Designing a minibinder against NusG

A phenylalanine on a loop of NusG, the bacterial transcription termination/antitermination protein, lay between two helices of a 73-residue minibinder. Variants of this binder were tested in steps, each against the running best. All structures and binding effects described here came from computation rather than measurement.

The target sequence was: MSKRWYVVHTYSGYENRVKSDLEHRIETMGMQDRIFDIEIPMERVTEIKEGGKRETKDSKIFPGYVLVRMEMDDDAWTCLRNTPGVTGFLGGNGKPAPLSRDEYNKMTRRPGKGDSPKRTSVDIQVGTSVRVTDGPLTDFDGKVSEVNTEAGKLKVTLMIFGRETPVELDFNQVAVIA

The starting binder was: SDYFERRAERIYRRHVRYGGYSGPILEMKLTIAEMEEEVEESEDPEEDEEELEEFKDAATSFLVAQYLEARAQ

That phenylalanine, Phe161, was enclosed by nonpolar residues of the binder's second and third helices, including Met28, Ile32 and Leu63. The second helix also ran past the target's Phe62 and Leu90, while the first rested His15 against the target's Tyr65.

The first step was E53Q+R71H, and in silico the variant's affinity declined relative to the running best. In the third helix, Glu53 had formed a salt bridge with the target's Arg163, and Arg71 another with its Glu168. Losing these charge pairs may have mattered, but the variant could not be placed reliably, so its contacts were unknown and neither swap could be singled out.

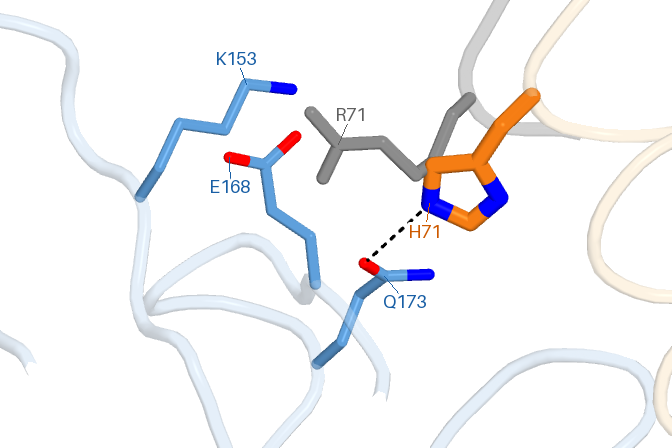
R71H near the target's Lys153, Glu168 and Gln173, with the old side chain gray, the new one orange and target residues blue. Here and below, any dashes link polar atoms that lie close in one sampled model; only those that persist from model to model count as bonds in the text.

G20D+T60S was predicted to leave the binder about as able to bind the target. Loop position 20 made no lasting contact as either glycine or aspartate. In the third helix, Ser60 still lay against the target's Ile160 but lacked the threonine's hydrogen bond to that backbone, suggesting that the bond was dispensable. The starting design was kept.

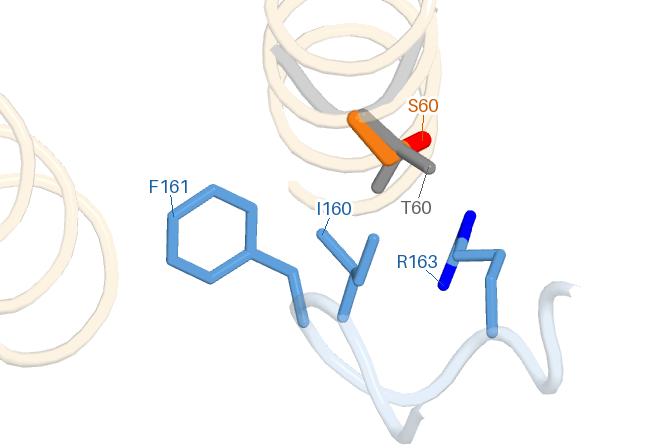
T60S beside the target's Ile160, Phe161 and Arg163, with the old binder superimposed on the new pose.

For G23M, the computed verdict was a large gain in affinity. Gly23, in the second helix, had only grazed the target's Tyr65, whereas methionine reached Phe62, Tyr65, Leu90 and Met107. Its long, flexible side chain probably filled a hydrophobic pocket that glycine had left empty, and methionine also favors a helix more than glycine does. This variant became the running best.

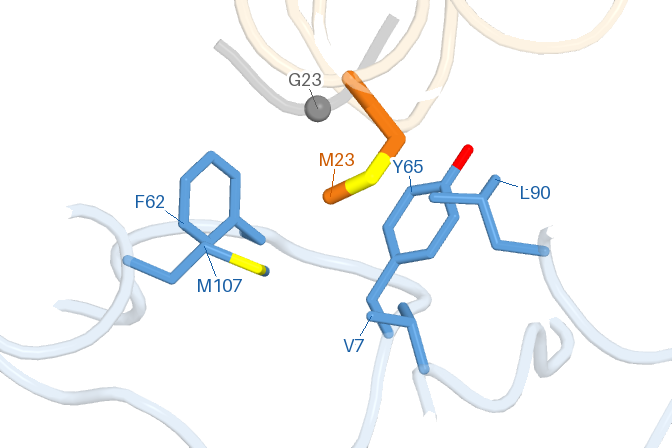
G23M among the target's Val7, Phe62, Tyr65, Leu90 and Met107.

Modelling estimated that M23Y+E34V diminished binding. Tyr23 hydrogen-bonded to the target backbone at Pro63 and Gly64 but gave up Leu90 and Met107. Farther along the helix, Val34 could not reproduce the hydrogen bond from Glu34 to the backbone of the target's Gly92. The pose also shifted, and either swap could have been responsible.

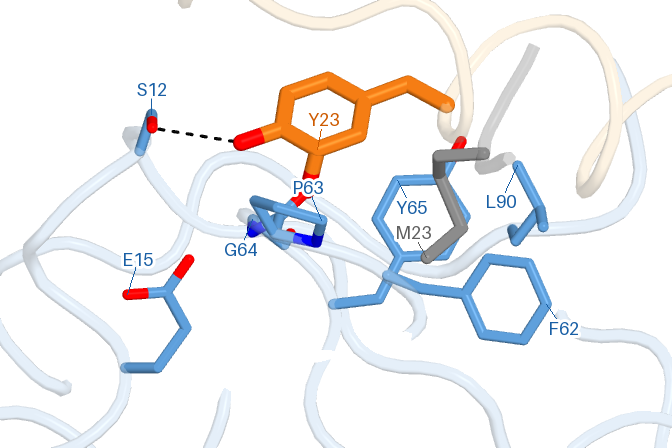
M23Y with the target's Phe62, Pro63, Gly64, Tyr65 and Leu90.

With M23L+L30S, the predicted grip on the target loosened. Leu23 kept the target's Phe62 and Tyr65 but missed Leu90 and Met107. Leu30, two turns along, had rested on the target's Leu90 and Ala97, while the small, polar serine scarcely met the surface. Both swaps thinned the nonpolar cover over Leu90, a plausible shared cause.

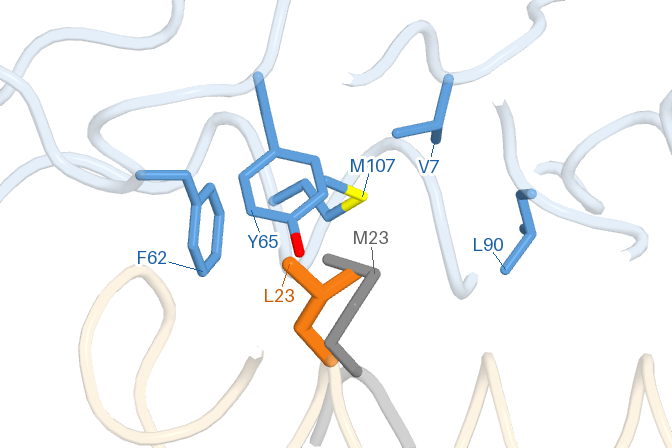
M23L among the target's Val7, Phe62, Tyr65, Leu90 and Met107.

In silico, the E27Q+A33R variant's affinity improved greatly over the running best. Both swaps lay in the second helix. Gln27 retained the glutamate's contact with the target's Leu90 and added a hydrogen bond to the Gly91 backbone, which an amide can donate and a carboxylate cannot. Where Ala33 had made no lasting contact, arginine bonded to the backbone of the target's Pro98 and formed a salt bridge with Glu103. Their separate contributions were unknown, and both were carried forward with Met23 as the running best.

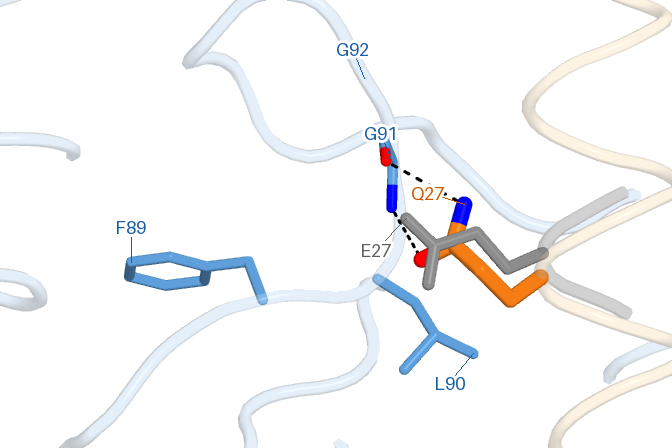
E27Q beside the target's Phe89, Leu90, Gly91 and Gly92.

L26M+R33Y was expected to leave the binder much less able to bind the target. Leu26, in the second helix, had touched the target's Leu90, Leu99, Glu103 and Met107; methionine lost both leucines and picked up Phe62. Tyr33 bonded to the backbone of the target's Phe89 but gave up the arginine's links to Pro98 and Glu103. The pose moved and the binder's His15 left Tyr65, so the disruption appeared to spread beyond the swapped positions.

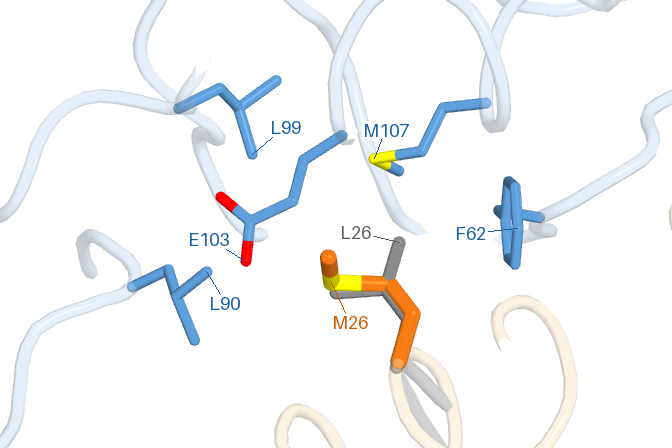
L26M with the target's Phe62, Leu90, Leu99, Glu103 and Met107, the old binder overlaid on the new pose.

The prediction for M23Y+E34T was a large loss in affinity. Thr34 preserved the hydrogen bond to the target's Gly92, but Tyr23 again missed Leu90 and Met107, and the binder's His15 and Tyr18 lost the target's Tyr65 and Ser12, respectively. This cast suspicion on the rigid tyrosine ring, although that swap was never tested alone.

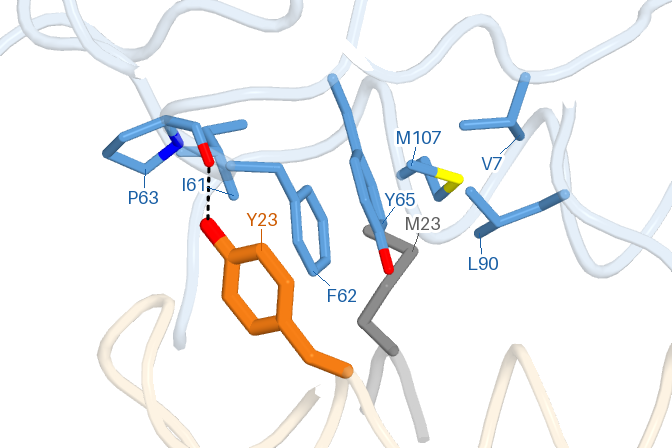
M23Y with the target's Phe62, Pro63, Tyr65, Leu90 and Met107.

By the model's estimate, M23V+D57E weakened binding. The shorter Val23 touched the target's Phe62, Tyr65 and Leu90 but not Met107. In the third helix, Glu57 lay against the target's Arg163 without the salt bridge that aspartate had made, so keeping the charge did not preserve the pairing. Either loss could have contributed.

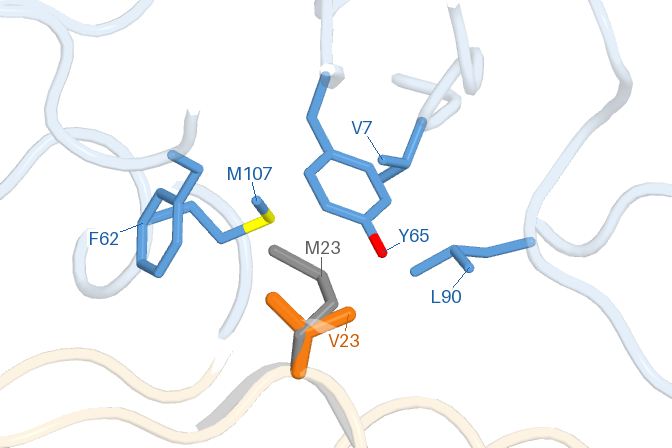
M23V among the target's Val7, Phe62, Tyr65, Leu90 and Met107.

The modelled grip of the M23W variant loosened sharply. Tryptophan reached the target's Val7 and His9 and kept Tyr65 and Leu90, but lost Phe62 and Met107. The binder's His15 and Tyr18 again lost their holds on Tyr65 and Ser12. The bulky ring probably fitted the pocket poorly and displaced neighboring contacts.

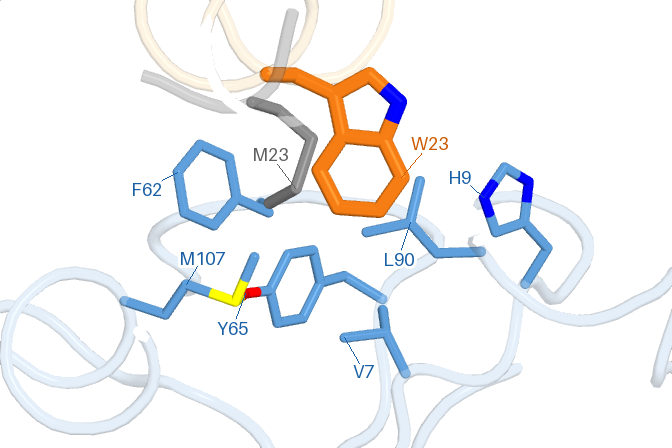
M23W among the target's Val7, His9, Phe62, Tyr65, Leu90 and Met107.

In silico, M23A lowered affinity relative to the running best. Alanine touched only the target's Tyr65. Since alanine also favors helices, the advantage of methionine probably lay mainly in filling the pocket. Of the residues tried at this position, whether smaller, branched or aromatic, only methionine reached the target's Met107.

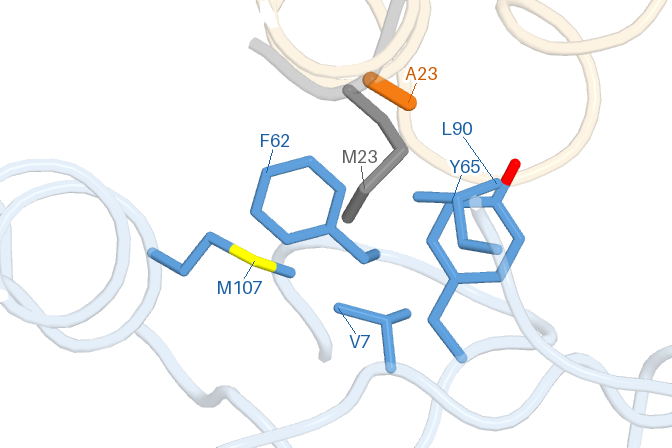
M23A among the target's Val7, Phe62, Tyr65, Leu90 and Met107.

Y21I was predicted to leave the binder far less able to bind the target. Near the start of the second helix, Tyr21 had lain across the target's Gly135 and Pro136, while isoleucine kept only the proline. Hydrogen bonds from the binder's Ser22, Tyr67 and Arg71 to the target's Asp139, Gln173 and Glu168, respectively, also disappeared. A flat ring seemed to suit this loop and perhaps steadied the surrounding interface.

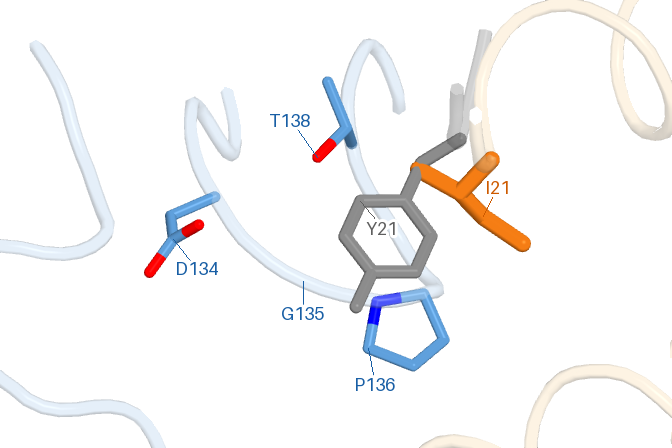
Y21I beside the target's Asp134, Gly135, Pro136 and Thr138.

For E37Q, the calculation indicated no real difference in affinity. Neither side chain at this second-helix position held a contact with the target. The distant bond from the binder's Arg71 to the Glu168 backbone was lost, with no evident cause or cost. The swap was not kept.

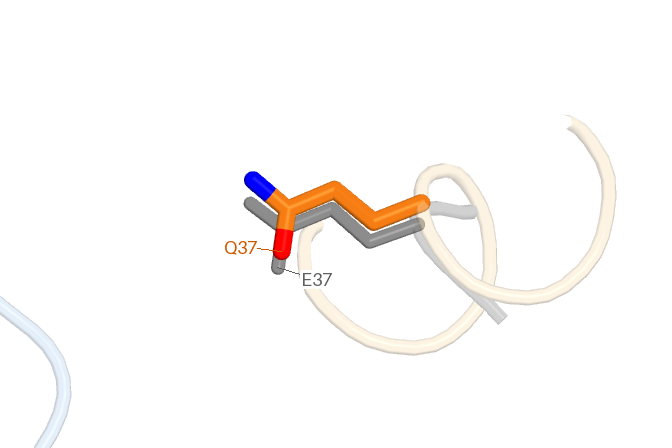
E37Q, with no target residue near enough to be drawn.

The model estimated that K29R left binding essentially unchanged. Lys29, in the second helix, had sat near the target's similarly charged Lys106. Arginine avoided that close approach but only brushed Glu103, Asp139, Phe140 and Phe161, apparently gaining no firm partner. Lysine was retained.

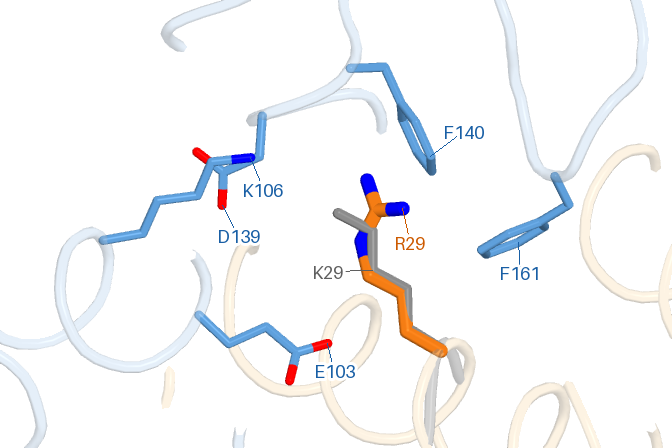
K29R among the target's Glu103, Lys106, Asp139, Phe140 and Phe161.

With L26R+I32V, the computed grip on the target loosened greatly. Arg26 formed a salt bridge with the target's Glu103 but abandoned Leu90, Leu99 and Met107, while the binder's Arg33 lost its own bridge to Glu103. Val32 still touched the target's Phe161, as isoleucine had, although the binder's Leu63 no longer did. Placing a charge on a largely nonpolar patch was the likelier problem, but the swaps were not separated.

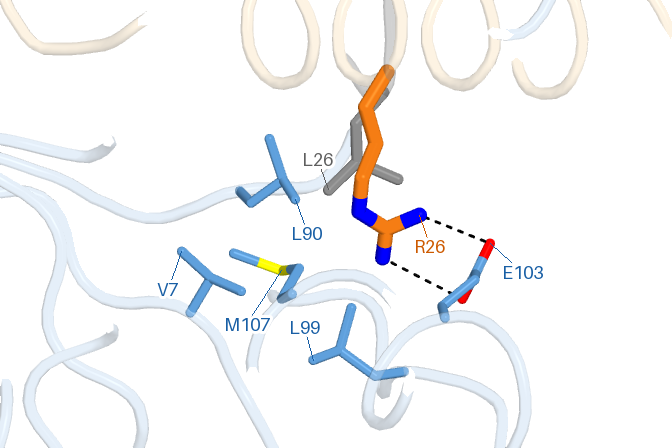
L26R among the target's Val7, Leu90, Leu99, Glu103 and Met107.

The best design overall carried G23M+E27Q+A33R. It had a confidently modelled interface and was predicted to bind far better than the starting design.

Its sequence was: SDYFERRAERIYRRHVRYGGYSMPILQMKLTIREMEEEVEESEDPEEDEEELEEFKDAATSFLVAQYLEARAQ

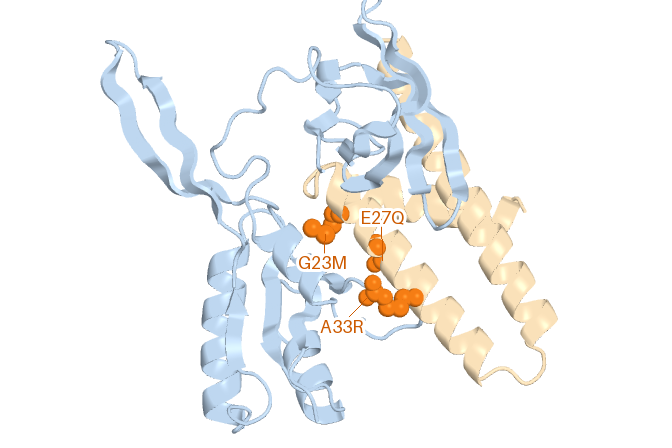
The final complex, with the target pale blue, the binder pale orange and the side chains that differ from the start shown as orange spheres.

For this target, the predictions favored a hydrophobic center with polar links around it. Binder position 23 was best served by methionine, spanning the target's Phe62, Tyr65, Leu90 and Met107, and position 21 by tyrosine over Gly135 and Pro136. Evidence from paired swaps supported leucines at 26 and 30 around the target's Leu90, glutamine at 27 for the Gly91 backbone, and arginine at 33 for Pro98 and Glu103. The nonpolar enclosure of the target's Phe161 remained in the best design, as did the salt bridges from the binder's Asp57 to Arg163 and Arg71 to Glu168, though none was tested alone. The changes tried at binder positions 20, 29, 37 and 60 mattered little. The predictions argued against small, branched or aromatic residues at 23, against exchanging the ring at 21 for isoleucine and, more tentatively, against trading nonpolar packing at 26 or 30 for a charged or polar side chain.